# Changing an antibody against glutaconyl-CoA decarboxylase subunit gamma

The target is the gamma subunit of glutaconyl-CoA decarboxylase from Clostridia.

Target sequence: MSVAVNAPMAGKLISVDVKVGDAVKKGDPVATVEAMKMLIKVFAPSDGTVASIDAEPNTNVDPAKAIITLG

Starting antibody Fv, each chain numbered sequentially: VH: QVQLKQSGPGLVQPSQSLSITCTVSGFSLSDYPVHWVRQSPGKGLEWLGVINLKGDTKYNTPFTSRLSINKDNSKSQVFFKMNSLQSNDTAIYYCARTGDPGGTDFDYWGQGTLVTVSA VL: DILLTQSPVILSVSPGERVSFSCRASQSVQIYLHWYQQRTNGSPRLLIKYADQLESGIPSRFSGSGSGTDFTLSINSVESEDIADYYCQQIGYESITFGAGTKLELK

A model of the two together, with the target as the first chain:
């Protein structure tokens, strides 16, 4: 069962702080988005393993778009 | 220990300006953004804006023309100014910090400043 | 922007009862939903962050659950000090918004 990790709000993806294959726990910071002049942390919504990185740094992201897919 | 302390209450005449100073301790303004939120009977809790660690600001759209937030890191002070107040601007005004520089939860709040705009 | 609807408007309970507060978002906020307590003449106090994480220093009788659009704050045994207003908060598309609150009172 896959779980999407989306940006909390519209902004620019600054970094993805995990790699495919990494184990993550719920609440781990996994990416950084610039929005509202702030660097907003993106957190894993559940435990899982990073299955894919679905967005590139320096691109636009929003709450409807996955940055990371967990498996 | 983290604390945000606000300047005292105000009575403001219509069309005048409001100024509030939020003095912080236990953390550095170079590390955390500071947000402003007000609470009124008509609209409840309402986010007004933010000043980030570098001094850049973002204001909630209805307030962009009359809100100004500045800070002085060396004095640990954030300055809130809002122009052209009307009676529906009567509210308690708070400064608040996020729990993490990149967080979206407000873990510490000032004591609030009651601002009354006379009718 | 995202509308947060809290229900009910008022909860009237006796000490020791379990209570639950509802917050529903007009569209998914994922886990980015936080809960606050506000006592009379007090500032908001963070209780639960990111849907279900208990803030340090908050009694364990408080808990949060939910994700997406439907969130619950619970107190498993209400104490008199819990009499307050309770608010949910989320980060919206370009703004931060709060629910209108639920008042907890004693019978």
């Amino acid at each position: 069962m896959s779980v999407a990790v989306n940006a909390p709000m519209a902004g620019k993806l600054i970094s993805v702080d995990v790699k495919v294959g990494d184990a993550v726990k719920k609440g781990d910071p996994v990416a950084t988005v610039e929005a509202m002049k702030m660097l907003i942390k993106v957190f894993a919504p559940s435990d899982g393993t990073v299955a894919s990185i679905d967005a590139e740094p320096n691109t636009n992201v929003d709450p409807a778009k996955a940055i990371i897919t967990l498996g | 220990q983290v604390q945000l302390k606000q300047s005292g209450p105000g009575l403001v005449q219509p069309s005048q300006s409001l100024s509030i100073t939020c003095t912080v301790s236990g953390f550095s303004l170079s590390d955390y953004p500071v947000h402003w939120v007000r609470q009124s009977p008509g609209k409840g809790l309402e986010w007004l804006g933010v000043i980030n660690l570098k001094g850049d600001t973002k204001y909630n759209t209805p307030f962009t023309s009359r809100l100004s937030i500045n800070k002085d890191n060396s004095k640990s002070q954030v300055f809130f100014k809002m122009n052209s107040l009307q009676s529906n601007d009567t509210a308690i005004y708070y400064c608040a910090r996020t729990g993490d520089p990149g967080g979206t939860d407000f873990d510490y709040w000032g004591q609030g400043t009651l601002v009354t705009v006379s009718a | 922007d995202i509308l947060l609807t809290q229900s009910p408007v008022i909860l009237s309970v006796s000490p020791g009862e379990r209570v639950s507060f509802s917050c529903r978002a007009s569209q998914s906020v994922q886990i980015y939903l936080h809960w606050y307590q506000q006592r009379t003449n007090g500032s908001p106090r963070l209780l639960i962050k990111y849907a279900d994480q208990l803030e340090s220093g908050i009694p364990s009788r408080f808990s949060g659950s939910g994700s997406g659009t439907d969130f619950t704050l619970s107190i498993n045994s209400v104490e008199s000090e819990d009499i307050a207003d309770y608010y949910c908060q989320q980060i919206g598309y370009e703004s931060i918004t709060f629910g209108a609150g639920t008042k907890l009172e004693l019978k």

No experiment stands behind these structures or binding outcomes; all are predictions.

## 1. Heavy Gly102Lys

Does heavy Gly102Lys improve the fit? Yes, predicted binding improves. Glycine in CDR-H3 offers only a backbone hydrogen bond to target Lys41. Lysine keeps it and lays its long side chain against target Thr32, Leu39, Ile40 and Lys41, probably outweighing heavy Pro33's lost contact with target Met38. This mutant becomes the current lead.

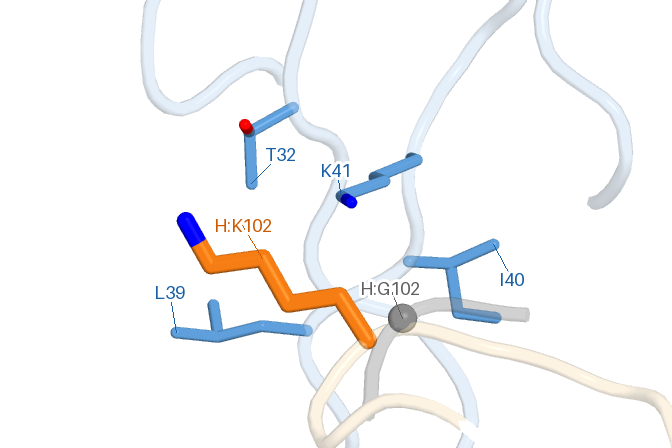
Heavy Gly102Lys by target Thr32, Leu39, Ile40 and Lys41, with the old side chain gray, the new orange and the target blue. These views use one predicted model apiece and draw its polar contacts as dashes; the text counts only contacts that most of the models share.

## 2. Heavy Pro101Tyr, light Asp52Tyr

What would you expect from heavy Pro101Tyr with light Asp52Tyr? Expect weaker binding. Heavy Tyr101 rests on target Leu39, which proline only grazed, but light Tyr52 replaces a salt bridge to target Lys26 with simple packing. Losing that charge pair may be the cost, though neither change is tested alone.

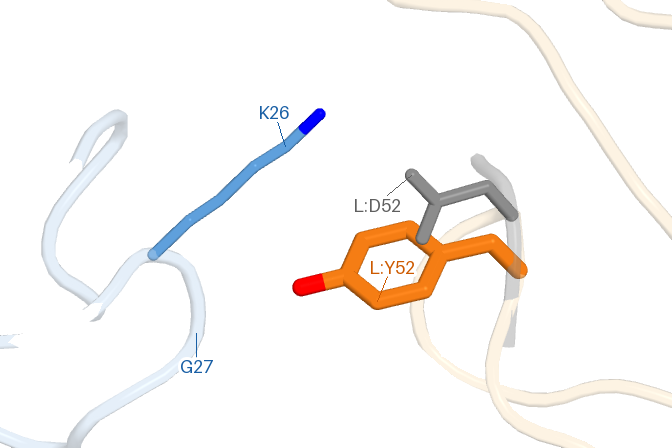
Light Asp52Tyr by target Lys26 and Gly27.

## 3. Heavy Asp100Trp

Does binding rise after heavy Asp100Trp? No, it is predicted to fall sharply. The CDR-H3 aspartate forms a salt bridge with target Lys41. Tryptophan touches target Lys41 and Phe43 but cannot balance the charge, and heavy Lys102 now sits near that like-charged lysine.

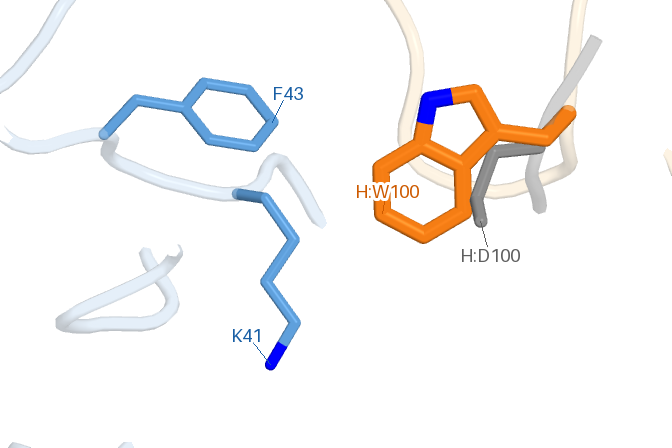
Heavy Asp100Trp by target Lys41 and Phe43.

## 4. Heavy Asn52Gln

With heavy Asn52Gln, is the binder more or less sticky? Far less, the prediction says. Asparagine in CDR-H2 hydrogen-bonds to the backbone of target Lys37. Glutamine's extra carbon may spoil that geometry, but this mutant cannot be placed reliably, so the explanation is tentative.

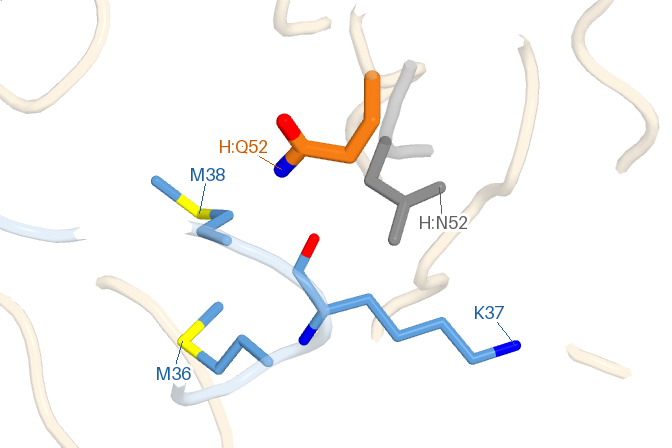
Heavy Asn52Gln by target Met36, Lys37 and Met38.

## 5. Heavy Asp100Val

Does heavy Asp100Val improve complementarity? No, modelled binding worsens greatly. The small, nonpolar valine gives up the salt bridge to target Lys41 and finds no lasting contact in return.

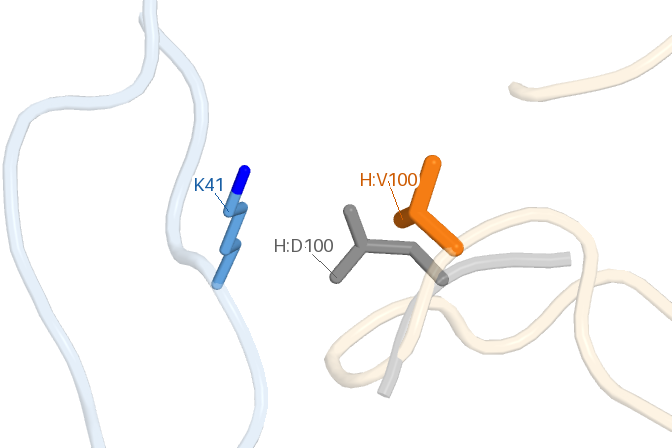
Heavy Asp100Val by target Lys41.

## 6. Heavy Asp100Thr

What should heavy Asp100Thr do? Expect much weaker binding. Threonine holds no stable target contact, and heavy Lys102 again lies near target Lys41 without aspartate to offset them. Polarity alone apparently cannot replace negative charge.

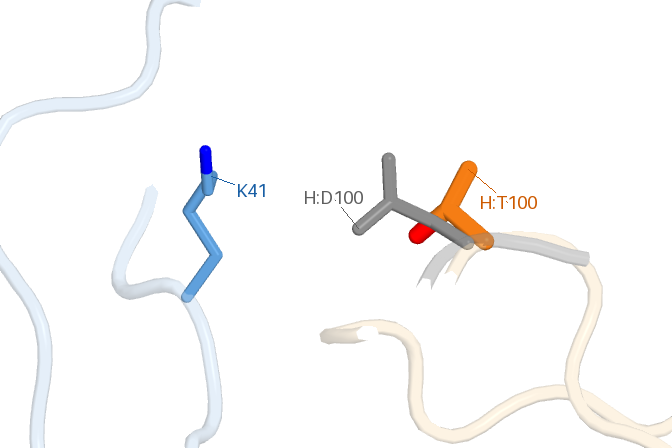
Heavy Asp100Thr by target Lys41.

## 7. Light Ile31Val

Does binding rise after light Ile31Val? No, computed binding falls. Isoleucine in CDR-L1 leans on target Phe43, while valine, one carbon smaller, seems too short to stay in touch. Light Tyr93 also loses a backbone hydrogen bond to target Ala10.

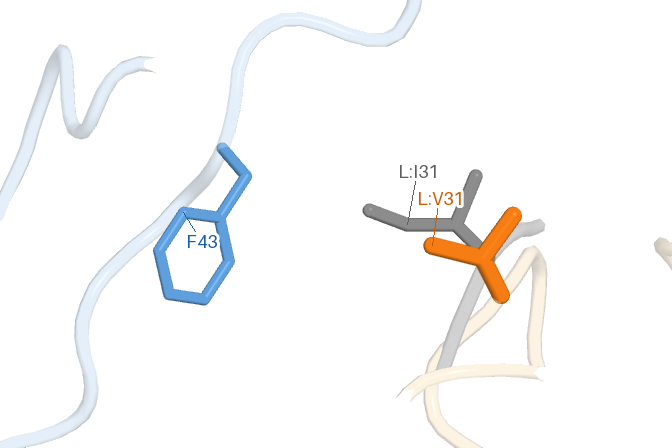
Light Ile31Val by target Phe43.

## 8. Heavy Asp56Glu, heavy Lys58Leu

How do heavy Asp56Glu and Lys58Leu affect stickiness? The binder is predicted to become stickier. In CDR-H2, Glu56 only brushes target Lys37, where aspartate packed, but Leu58 covers target Met36 and Lys37, where lysine reached only Met36. Leucine plausibly suits methionine and removes a positive charge near Lys37, though the credit cannot be divided. Both changes enter the current lead.

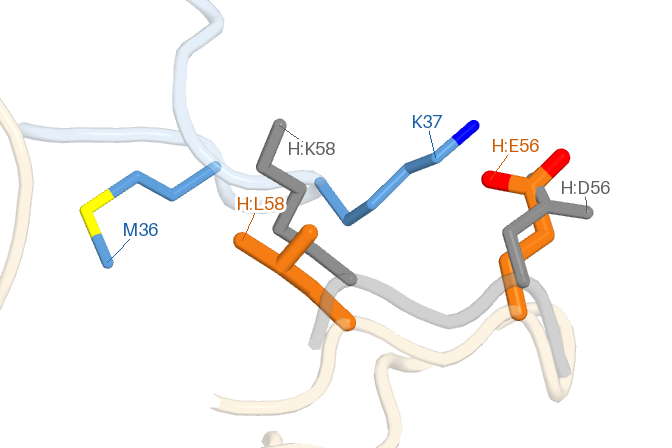
Heavy Asp56Glu and Lys58Leu by target Met36 and Lys37.

## 9. Light Tyr93Glu

Does light Tyr93Glu make a better match? Yes, predicted binding improves. Tyrosine in CDR-L3 lies against target Pro63, whereas glutamate merely skims target Met9, so the contacts do not explain the gain. Glu93 joins the current lead.

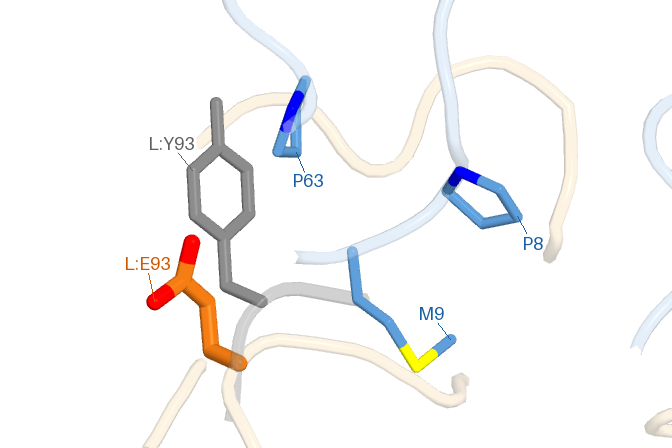
Light Tyr93Glu by target Pro8, Met9 and Pro63.

## 10. Heavy Lys102Phe

What would you expect from heavy Lys102Phe? Expect weaker binding. Phenylalanine keeps the backbone hydrogen bond and the packing along target Leu39, Ile40 and Lys41, but misses target Thr32. Lysine's flexible reach may fit this strand surface better than a rigid ring.

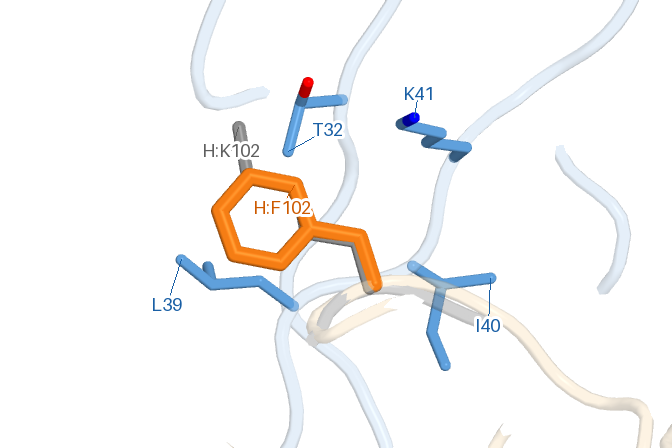
Heavy Lys102Phe by target Thr32, Leu39, Ile40 and Lys41.

## 11. Heavy Val50Trp

Does binding rise after heavy Val50Trp? No, it drops steeply in the prediction. Valine in CDR-H2 touches target Met38. Tryptophan adds packing on target Lys37 and a hydrogen bond to the target Met36 backbone, yet heavy Leu58 loses Lys37. The large ring may crowd its neighbors.

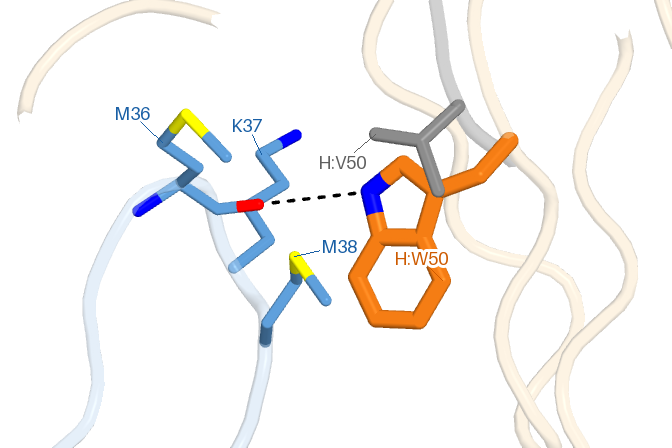
Heavy Val50Trp by target Met36, Lys37 and Met38.

## 12. Heavy Asp100Phe, light Ile91Arg

With heavy Asp100Phe and light Ile91Arg, is the binder more or less sticky? It is computed to be far less sticky. The pair removes the aspartate that bridges to target Lys41 and puts a charge where CDR-L3 isoleucine met target Met9 and Met36. Either could hurt, and no dependable pose emerges to show the new contacts.

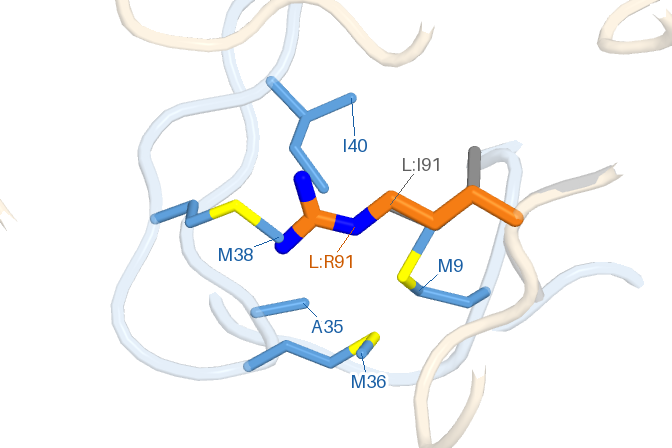
Light Ile91Arg, laid onto the earlier design's pose, by target Met9, Ala35, Met36, Met38 and Ile40.

## 13. Heavy Leu58Ile

Does heavy Leu58Ile improve the fit? No, predicted binding worsens greatly. Both isomers contact target Met36 and Lys37, and heavy Glu56 even gains packing on Lys37. The contacts leave this unexplained, though branching nearer the backbone might matter.

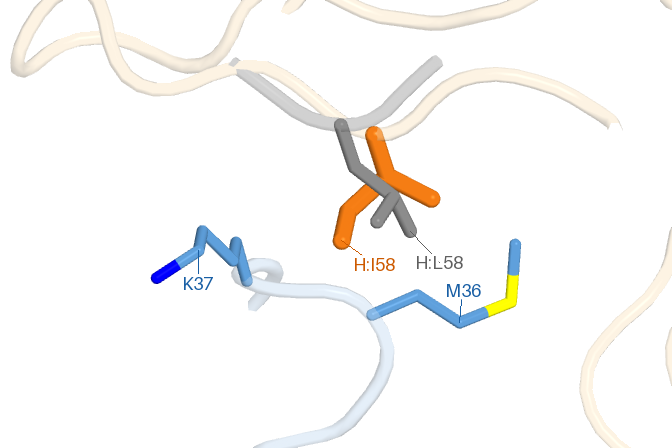
Heavy Leu58Ile by target Met36 and Lys37.

## 14. Heavy Leu58Lys, light Gln30Tyr

What should heavy Leu58Lys with light Gln30Tyr do? Expect much weaker binding. Restored Lys58 keeps target Met36 but loses Lys37. In CDR-L1, Tyr30 trades glutamine's hydrogen bond to the target Ala7 backbone for one to Ala4, and packs against target Asn6 and Pro45. Heavy Lys102 and light Ile31 also lose contacts, and either change could be responsible.

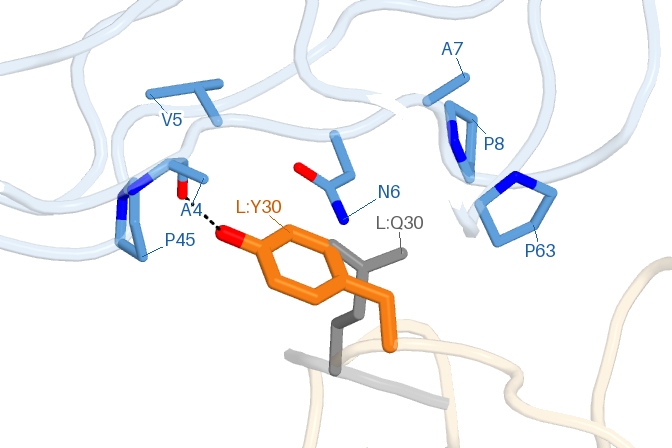
Light Gln30Tyr by target Ala4, Asn6, Ala7 and Pro45.

## 15. Heavy His35Met, heavy Thr104Tyr

Does binding rise after heavy His35Met and Thr104Tyr? No, modelled binding falls a long way. Met35 in CDR-H1 touches target Met38, as histidine did. In CDR-H3, Tyr104 extends beyond threonine's contact with target Ile40 to Met9, Met36 and Met38, and hydrogen-bonds to the target backbone at Ala35 and Met36. Light Ile91 loses target Met36, perhaps through crowding, but neither change can be singled out.

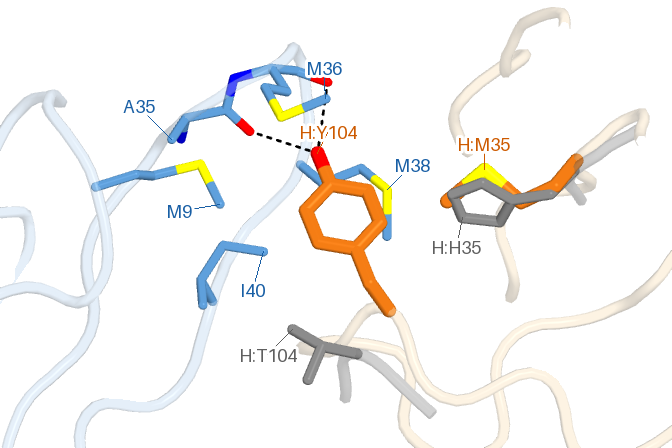
Heavy His35Met and Thr104Tyr by target Met9, Ala35, Met36, Met38 and Ile40.

## 16. Light Ile31Asn, light Tyr50Met

How do light Ile31Asn and Tyr50Met affect stickiness? The binder is predicted to be much less sticky. Both original residues pack against target Phe43. Met50 in CDR-L2 still does, without an aromatic ring, while polar Asn31 lets go. Together they probably leave Phe43 less well enclosed.

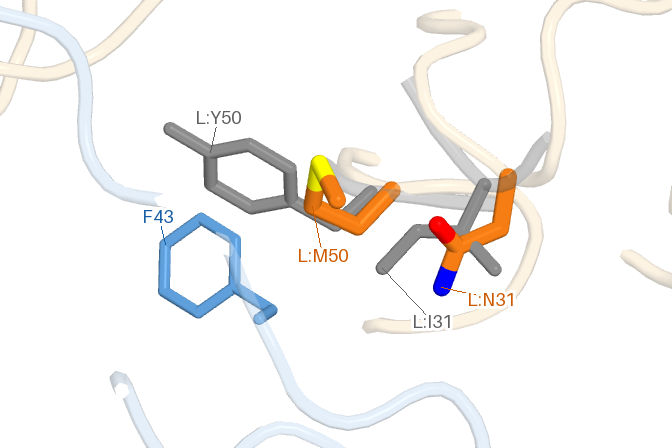
Light Ile31Asn and Tyr50Met by target Phe43.

## 17. Heavy Lys102Gly, light Glu93Phe

Do heavy Lys102Gly and light Glu93Phe improve complementarity? No, computed binding worsens greatly. Glycine keeps the backbone hydrogen bond to target Lys41 but surrenders lysine's packing, while Phe93, like glutamate, hardly meets the target. Contacts with target Lys37, Met38 and Phe43 also slip elsewhere. The first mutant suggests that losing lysine contributes, though Phe93 may too.

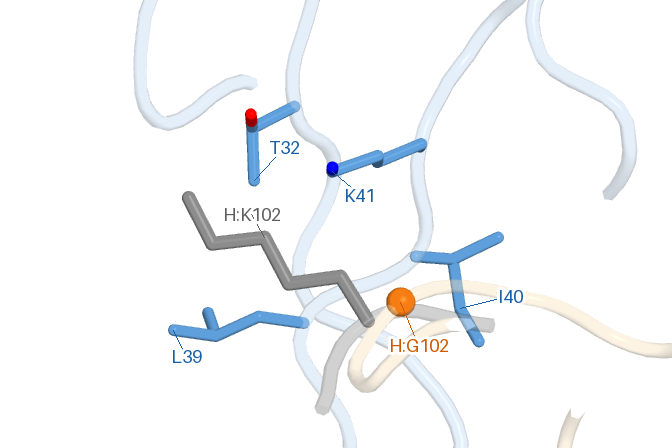
Heavy Lys102Gly by target Thr32, Leu39, Ile40 and Lys41.

## What does this target want?

The best design is mutant 9, carrying heavy Asp56Glu, Lys58Leu and Gly102Lys with light Tyr93Glu. Its interface is confidently modelled, and it is predicted to bind far better than the start.

Final sequence: VH: QVQLKQSGPGLVQPSQSLSITCTVSGFSLSDYPVHWVRQSPGKGLEWLGVINLKGETLYNTPFTSRLSINKDNSKSQVFFKMNSLQSNDTAIYYCARTGDPKGTDFDYWGQGTLVTVSA VL: DILLTQSPVILSVSPGERVSFSCRASQSVQIYLHWYQQRTNGSPRLLIKYADQLESGIPSRFSGSGSGTDFTLSINSVESEDIADYYCQQIGEESITFGAGTKLELK

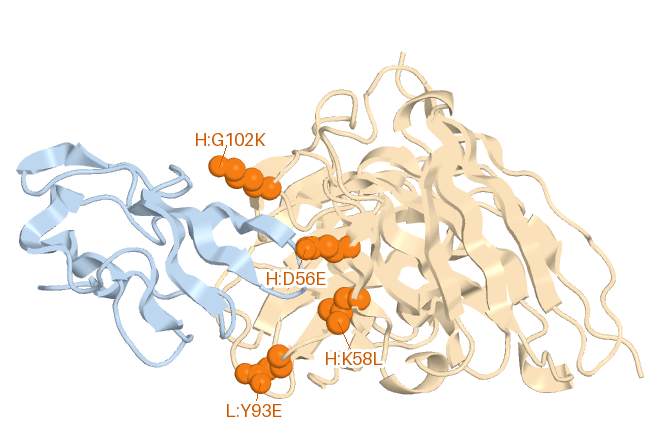
The final complex, with the target pale blue, the binder pale orange and side chains that differ from the start as orange spheres.

Along the target strand around Lys41, the predictions favor negatively charged Asp100 and long, flexible Lys102 on the heavy chain. Around target Met36, Lys37 and Met38, they favor compact Val50, hydrogen-bonding Asn52 and nonpolar Leu58 on the heavy chain, with Leu58 accompanied by Glu56. Heavy His35, heavy Trp47 and light Ile91 complete the packing against these methionines.

On the light chain, the favored design surrounds target Phe43 with Ile31 and the rings of Tyr32 and Tyr50, pairs Asp52 with target Lys26, and hydrogen-bonds Gln30 to the target Ala7 backbone. Glutamate is preferred to tyrosine at light 93, for reasons that remain unclear.

The predictions argue against neutralizing heavy Asp100, shortening light Ile31 or adding bulky rings near the target's methionines. Even near-twins, such as glutamine for heavy Asn52 or isoleucine for heavy Leu58, fare badly, and extra contacts alone do not ensure better predicted binding.